The target is bacterial 50S ribosomal protein L7/L12.

Target sequence: MERDKLHLLKKVIESAENSIISAKEIIADMEGKPVKESRAIKEKAQNLSELEKDRVIEGVFDGESMIGPDNNVYPVHPNYASKSKLIPGDILKLTIDNEGSFIFKQIEPAPRKQITGELVEDNGDFRVIAEGKAYKVLLASITYYKASAGDTVVITVPEEDTENEWAAVENIIKKS

Starting binder sequence: DEEEELLRKVDEMYEILSQLWRRFARQGYREFGEDSEEFDRIYEVFQYLFAMIYYLRRGEYEEALEVMERLRALQ

Backbone model:
Amino acid sequence: MERDKLHLLKKVIESAENSIISAKEIIADMEGKPVKESRAIKEKAQNLSELEKDRVIEGVFDGESMIGPDNNVYPVHPNYASKSKLIPGDILKLTIDNEGSFIFKQIEPAPRKQITGELVEDNGDFRVIAEGKAYKVLLASITYYKASAGDTVVITVPEEDTENEWAAVENIIKKS
Amino acid sequence: DEEEELLRKVDEMYEILSQLWRRFARQGYREFGEDSEEFDRIYEVFQYLFAMIYYLRRGEYEEALEVMERLRALQ
């Protein structure tokens, strides 16, 4: 039994290493800055219920991903995050279906407010300057609205002023 | 003891995978955003790899293998 389990683990690792090599090749030309993880989101995620249901995980949206109570990252599709207007602190439920696919639902929105700012661009990174802060926004939202630097942007942000820098784009007012 | 070494490899894979995903999430939309099918295919690869990590960390190795077989069938 223990040898069969170990053989299975080895087999999975080998398959996974091959897939990771393929992913690296796809992403080799994509440059990115080191990612900083939010301490506040990790702490909120760790405080979620530890009662596990089969293939169901609750977690906290951090602006790009769901963070589980185990501190694992679960990828959230940017189109879903953009369309659903997710902001950091939103509680999500992840169900892993019979085929291994992720099904997300928002189950507890963080308290939120809408504010207005100006879209700025620096080396392909977009931010909205609003109320003395620079908020990161998803590129999916910028592309959808066909926004440009200088446009006025309505964003949704967590109601409490935190170190979290992500906002959801609600609307763009183009400058003519 | 051997299992512990292999599970350390799983943790290493997780760290690599997390950084690849964050890079893809930030930059991949720019690269493939106009062809959402291509973005979705790559997102699905990440989805299955993170599902595999989830199962491995729970000791559910057969379920992890099944996920990897589905991933291979996609490619």

All structures and binding outcomes here are computed predictions, not measurements.

## Variant 1

The binder edits p.Gln19Glu/p.Phe24Met/p.Ala64Tyr replace a glutamine grazing target Val35, a phenylalanine against target Ile27 and Met30, and an alanine against target Val12. The variant scores below the starting binder, which remains the working design. The binder shifts, bringing Met24 to target Leu9 and Tyr64 to target Lys24, possibly because tyrosine cannot fit where alanine sat.

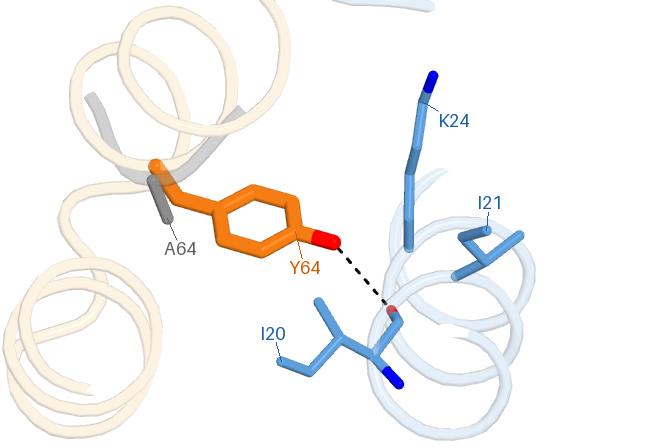
Edit p.Ala64Tyr near target Ile20, Ile21 and Lys24, with the old binder overlaid on the new pose (old side chain gray, new orange, target blue). Dashes in these pictures mark polar contacts in a single prediction; the text counts only contacts that most of the models share.

## Variant 2

In p.Arg26Leu/p.Phe50His/p.Leu56Ile, the original arginine pairs with target Glu64, the phenylalanine contacts target Val73, Pro75 and Phe102, and the leucine meets target Leu9 and Val12. The combination is predicted to weaken binding. Ile56 keeps its contacts and His50 hydrogen-bonds to the target Val73 backbone, but Leu26 loses the salt bridge. That loss, or histidine's polarity among nonpolar neighbors, may be responsible.

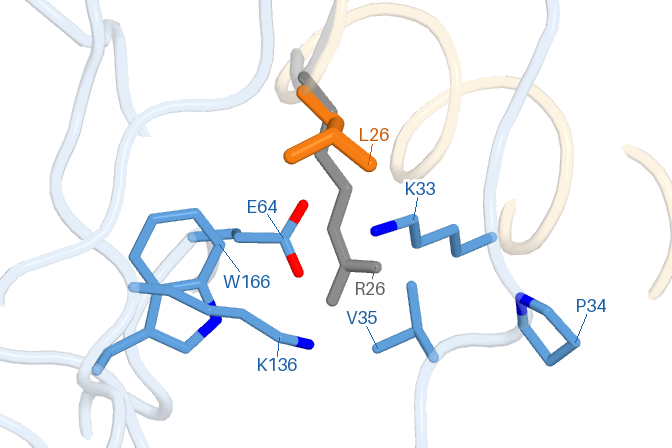
Edit p.Arg26Leu beside target Val35, Glu64 and Lys136.

## Variant 3

Before p.Arg22Gln/p.Phe50Tyr/p.Tyr54Val, Arg22 pairs with target Glu37 and Asp62, Phe50 lies against target Pro75, and Tyr54 covers target Ile57 and Ile96. This variant scores far below the working design. Tyr50 hydrogen-bonds to the target Val73 backbone, which probably cannot offset the lost salt bridges and Val54's failure to reach target Ile57.

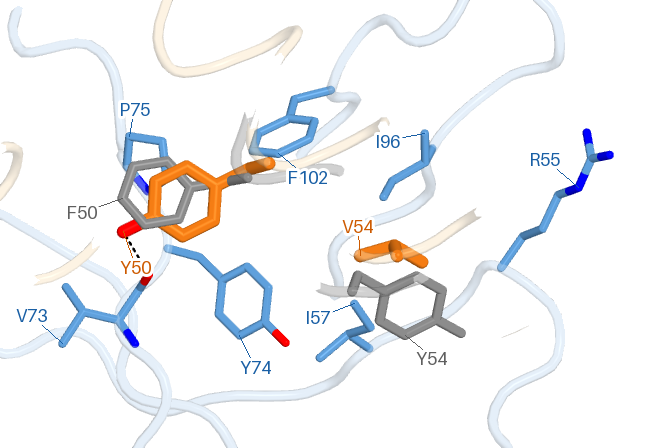
Edits p.Phe50Tyr/p.Tyr54Val with target Ile57, Val73, Ile96 and Phe102.

## Variant 4

The set p.Tyr14Gln/p.Gln19Met/p.Leu65Met replaces a tyrosine hydrogen-bonded to the backbone of target Asn71 and Val73, a glutamine near target Val35, and a leucine against target Lys11 and Val12. Predicted binding is essentially unchanged. Gln14 retains only packing against target Asn72, Met19 has no steady partner, and Met65 adds target Leu8. The tyrosine's hydrogen bonds appear dispensable.

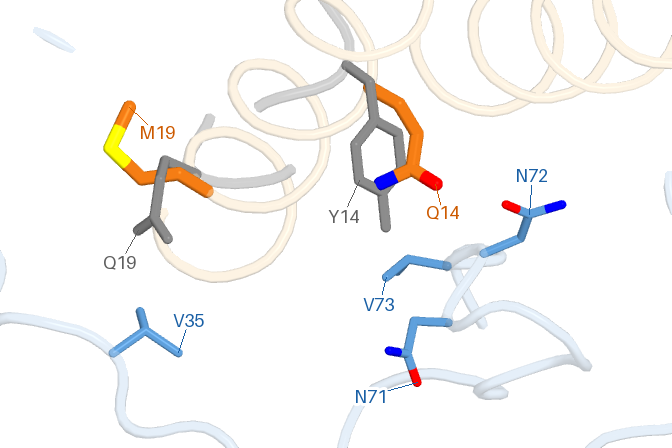
Edits p.Tyr14Gln/p.Gln19Met near target Val35, Asn72 and Val73.

## Variant 5

With p.Ile42His/p.Tyr43Phe/p.Leu65Glu, the outgoing residues respectively skim target Ile26, hydrogen-bond to the target Pro75 backbone, and touch target Lys11 and Val12. The variant scores above the working design and replaces it. His42 rests on target Ile26, Phe43 preserves the ring's packing, and Glu65 forms a salt bridge with target Lys11. The added packing and charge pairing may both help.

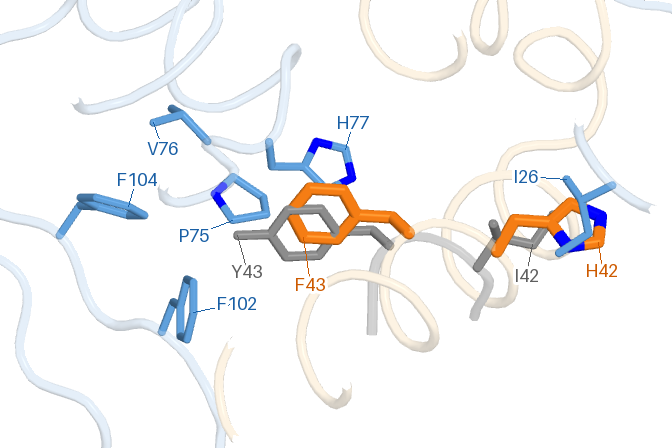
Edits p.Ile42His/p.Tyr43Phe with target Ile26, Pro75 and His77.

## Variant 6

The edits p.Met13Leu/p.Trp21Tyr/p.Tyr55Phe alter a methionine on target Ile13, Ala16 and Ile20, a tryptophan hydrogen-bonded to target Ser65, and a tyrosine hydrogen-bonded to the target Asp97 backbone. They are predicted to strengthen binding and are carried forward. Leu13 contacts target Glu17 and Ile20, Tyr21 gains target Val73, and Phe55 gains target Ile96. Nonpolar packing may be worth more here than the surrendered hydrogen bonds.

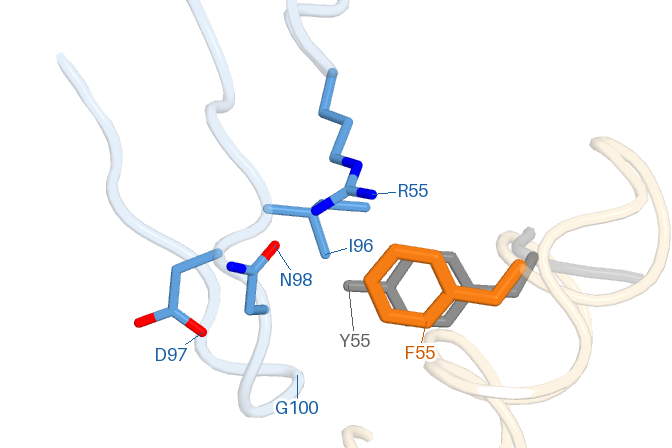
Edit p.Tyr55Phe beside target Arg55, Ile96 and Asp97.

## Variant 7

Next, p.Leu13Pro/p.Phe55Trp/p.Glu65Asp changes the leucine on target Glu17 and Ile20, the ring on target Arg55 and Ile96, and the partner of target Lys11. The result scores far below the working design. Trp55 and Asp65 keep those partners, while Pro13 retains only target Ile20. Proline lacks a backbone amide hydrogen and probably destabilizes the binder's first helix.

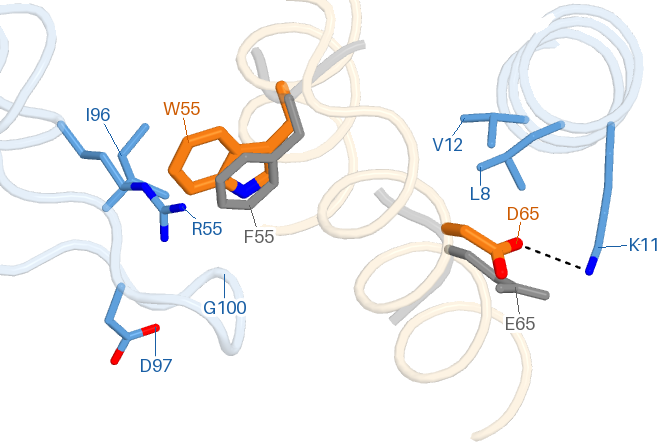
Edits p.Phe55Trp/p.Glu65Asp with target Lys11, Arg55 and Ile96.

## Variant 8

In p.Tyr29Val/p.Phe50Tyr/p.Leu71His, the original tyrosine covers target Pro78, Leu139 and Ala140, the phenylalanine meets target Pro75, and the leucine grazes target Ser19. Binding is predicted to weaken greatly. Val29 loses target Ala140, Tyr50 again hydrogen-bonds to the target Val73 backbone, and His71 stays peripheral. Reduced coverage and a bulky polar group at binder position 50 are plausible causes.

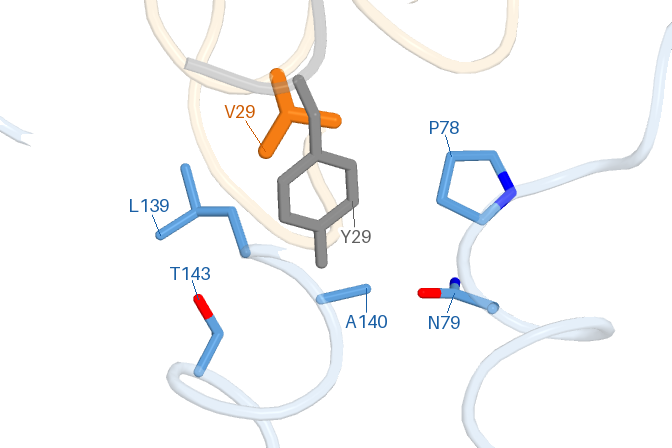
Edit p.Tyr29Val near target Pro78, Leu139 and Ala140.

## Variant 9

The residues replaced in p.Leu20Asn/p.Gln27Arg/p.Asp40Gly/p.Arg57Gln respectively contact target Lys24 and Ile27, touch target Met30, hydrogen-bond to target His77, and brush target Asn72. The variant scores level with the working design and is not retained. Arg27 pairs with target Asp125 and Gln57 hydrogen-bonds to target Asn72, while Gly40 loses its partner. Gains and losses may cancel.

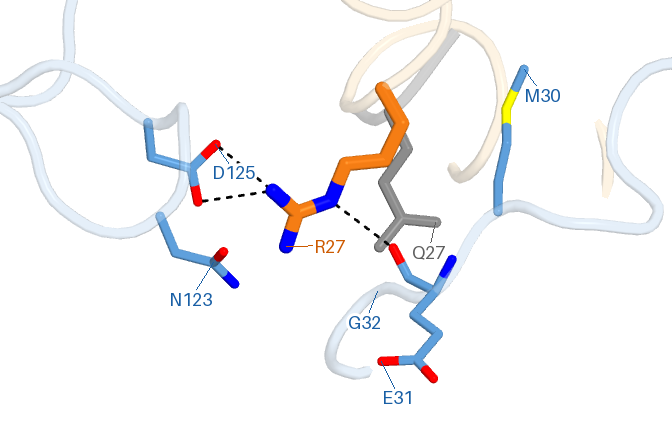
Edit p.Gln27Arg with target Met30, Glu31 and Asp125.

## Variant 10

Before p.Glu3Lys/p.Asp40Phe/p.Phe50Asn, Glu3 skims target Leu6 and Leu9, Asp40 hydrogen-bonds to target His77, and Phe50 rests on target Pro75. These edits are predicted to weaken binding sharply. Lys3 remains marginal, Phe40 trades the hydrogen bond for packing, and Asn50 sits against target Pro75 and Phe102. Stripping water from an amide in that nonpolar setting is probably costly.

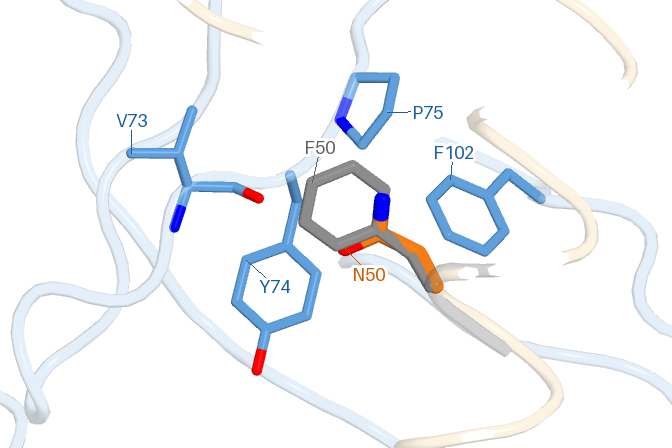
Edit p.Phe50Asn among target Val73, Tyr74, Pro75 and Phe102.

## Variant 11

The set p.Tyr14Arg/p.Met68Gln/p.Glu69Arg/p.Arg72Glu replaces a tyrosine at target Asn72 and Val73, a methionine across target Lys11, Val12 and Ser15, and two residues at that patch's edge. Predicted binding hardly moves. Arg14 hydrogen-bonds to target Asn72, perhaps balancing the reduced packing of Gln68, which keeps only target Ser15. The charge reversals make little contact.

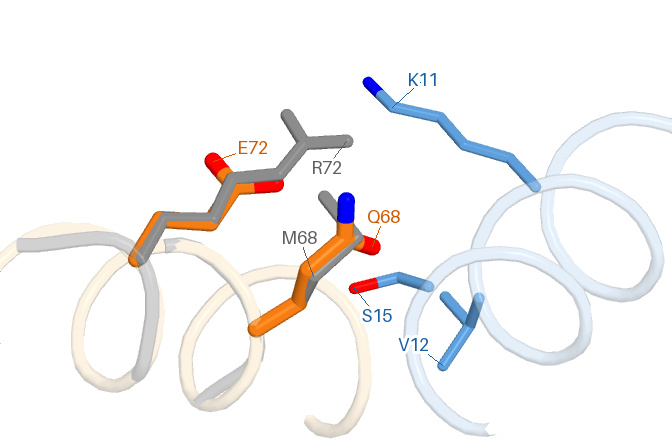
Edits p.Met68Gln/p.Arg72Glu beside target Lys11, Val12 and Ser15.

## Variant 12

In p.Tyr14Arg/p.Gln27Gly/p.Asp35Gly/p.Phe39Tyr, the old Tyr14 contacts target Asn72 and Val73, Gln27 touches target Met30, loop residue Asp35 has no steady partner, and Phe39 meets target His77 and Pro78. The variant scores about the same as the working design. Arg14 again hydrogen-bonds to target Asn72, Gly27 nearly loses contact, and Tyr39 keeps only target Pro78, suggesting that the lost packing is minor or compensated.

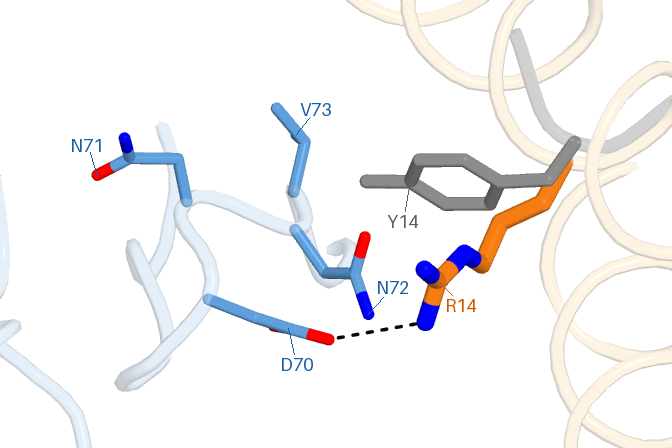
Edit p.Tyr14Arg near target Asp70, Asn72 and Val73.

## Variant 13

The edits p.Glu60Gln/p.Glu63Trp/p.Arg70His replace two glutamates paired with target Arg55 and an arginine paired with target Glu99. No clear change in binding is predicted. These salt bridges all disappear, although Trp63 lies against target Arg55. They may contribute little, as is common where water competes for charged groups.

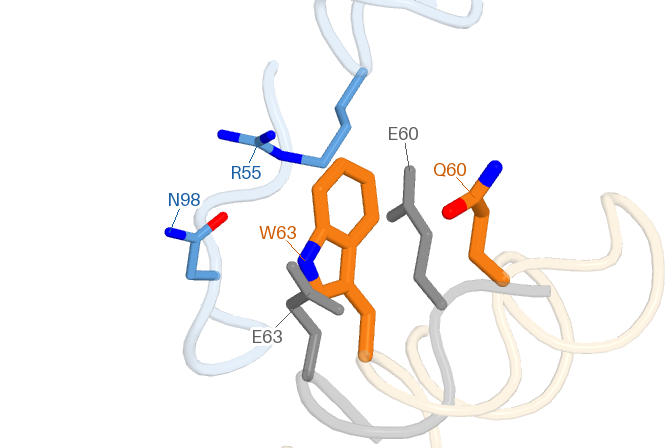
Edits p.Glu60Gln/p.Glu63Trp with target Arg55 and Asn98.

## Variant 14

With p.Leu13Met/p.Tyr21Trp/p.Arg72Glu, the outgoing leucine touches target Glu17 and Ile20, the tyrosine target Val73 and Pro75, and the arginine, lightly, target Ser15. The variant scores on a par with the working design, which stands. Met13 and Trp21 recover contacts from the starting binder, and Glu72 hydrogen-bonds to target Ser15. These reversions hint that p.Tyr55Phe mattered most in variant 6, though the third edit prevents a clean comparison.

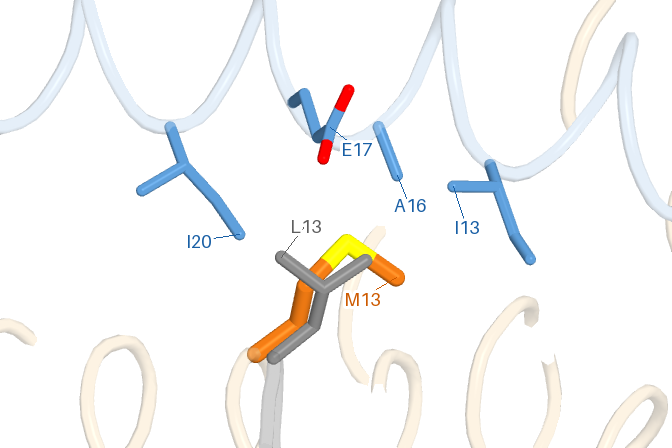
Edit p.Leu13Met beside target Ile13, Ala16, Glu17 and Ile20.

## Variant 15

Before p.Glu2Gly/p.Ala51Ile/p.Tyr61Trp, Glu2 pairs with target Lys10, Ala51 abuts target Gly100, and Tyr61 covers target Lys5, Leu8 and Leu9. This variant scores far below the working design. The binder moves, placing Ile51 among target Tyr74, Leu94, Ile96 and Phe102, and Trp61 on target Ile27. The larger side chains may not fit the original pose, and several first-helix contacts are lost.

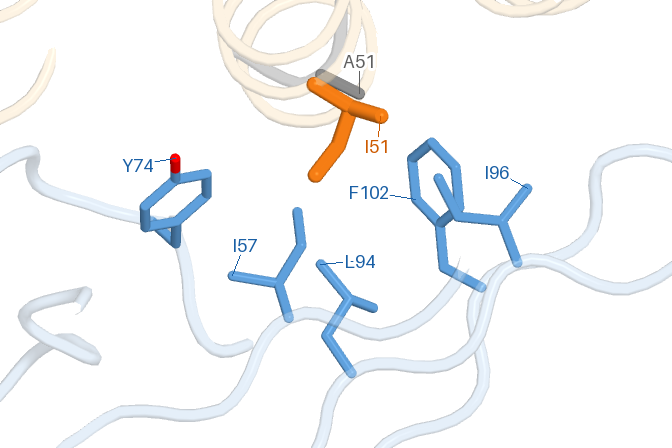
Edit p.Ala51Ile near target Tyr74, Leu94, Ile96 and Phe102, with the old binder overlaid on the new pose.

## Variant 16

In p.Tyr14Arg/p.Ser18Asn/p.Gln47Arg/p.Phe50Val, the original Tyr14 and Gln47 hydrogen-bond to the backbones of target Val73 and Gly100 respectively, Ser18 grazes target Val73, and Phe50 meets target Pro75. The combination is predicted to strengthen binding and becomes the working design. Arg14 pairs with target Asp70, Asn18 hydrogen-bonds to target Asn72 and Val73, Arg47 preserves its predecessor's contacts, and Val50 fits against target Tyr74, Pro75 and Phe102. Earlier variants with Arg14 show no gain, so the benefit probably depends on the accompanying edits.

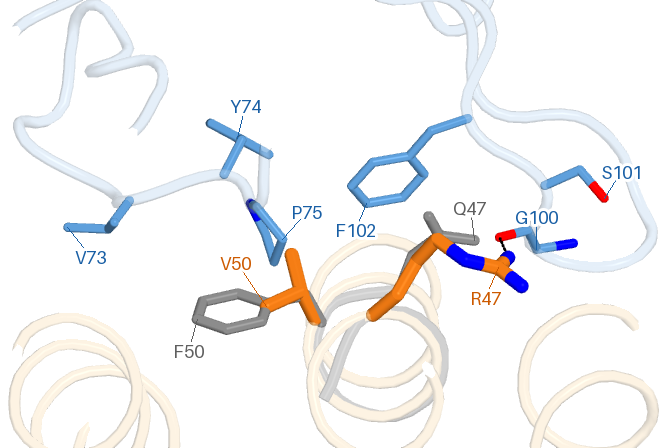
Edits p.Gln47Arg/p.Phe50Val with target Tyr74, Pro75, Gly100 and Phe102.

## Overall design and target preferences

Variant 16 is the best design, combining its edits with those of variants 5 and 6. It scores far above the starting binder, with a confidently predicted interface.

Final binder sequence: DEEEELLRKVDELREILNQLYRRFARQGYREFGEDSEEFDRHFEVFRYLVAMIYFLRRGEYEEAEEVMERLRALQ

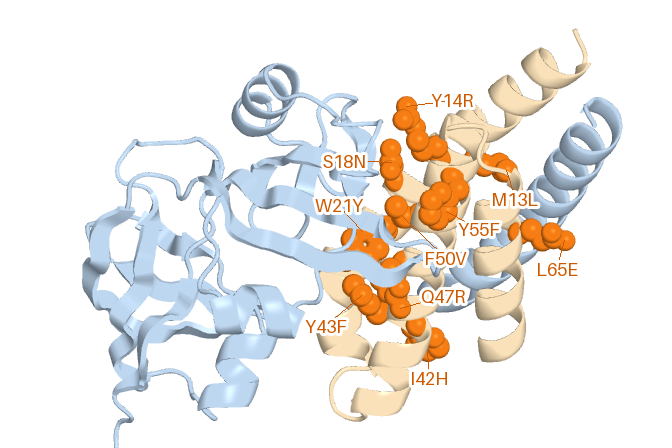
The final complex, with the target pale blue, the binder pale orange and side chains differing from the start as orange spheres.

The predictions favor broad nonpolar coverage of two target surfaces. Binder Leu6, Leu13, Phe24, Phe46, Tyr61 and Met68 follow the target helix from Lys5 to Ile27. Binder Tyr21, Phe43, Val50, Tyr54 and Phe55 cover the region around target Pro75, Ile96 and Phe102, and the ring of binder Tyr29 extends the interface to target Leu139.

Around this packing, the favored design places complementary polar groups: binder Arg14, Arg22, Arg26 and Glu65 pair with target Asp70, Asp62, Glu64 and Lys11 respectively, and binder Asn18 hydrogen-bonds to a target strand. Salt bridges to target Arg55 and Glu99 appear more expendable.

Because the edits come in groups, individual preferences remain inferences. The most consistent is for a nonpolar side chain at binder position 50, where every variant with histidine, tyrosine or asparagine scores lower. The predictions also argue against proline in the binder's first helix, bulky replacements for its Ala51 and Ala64, shrinking its Tyr29 or Tyr54, and removing the charges of its Arg22 or Arg26.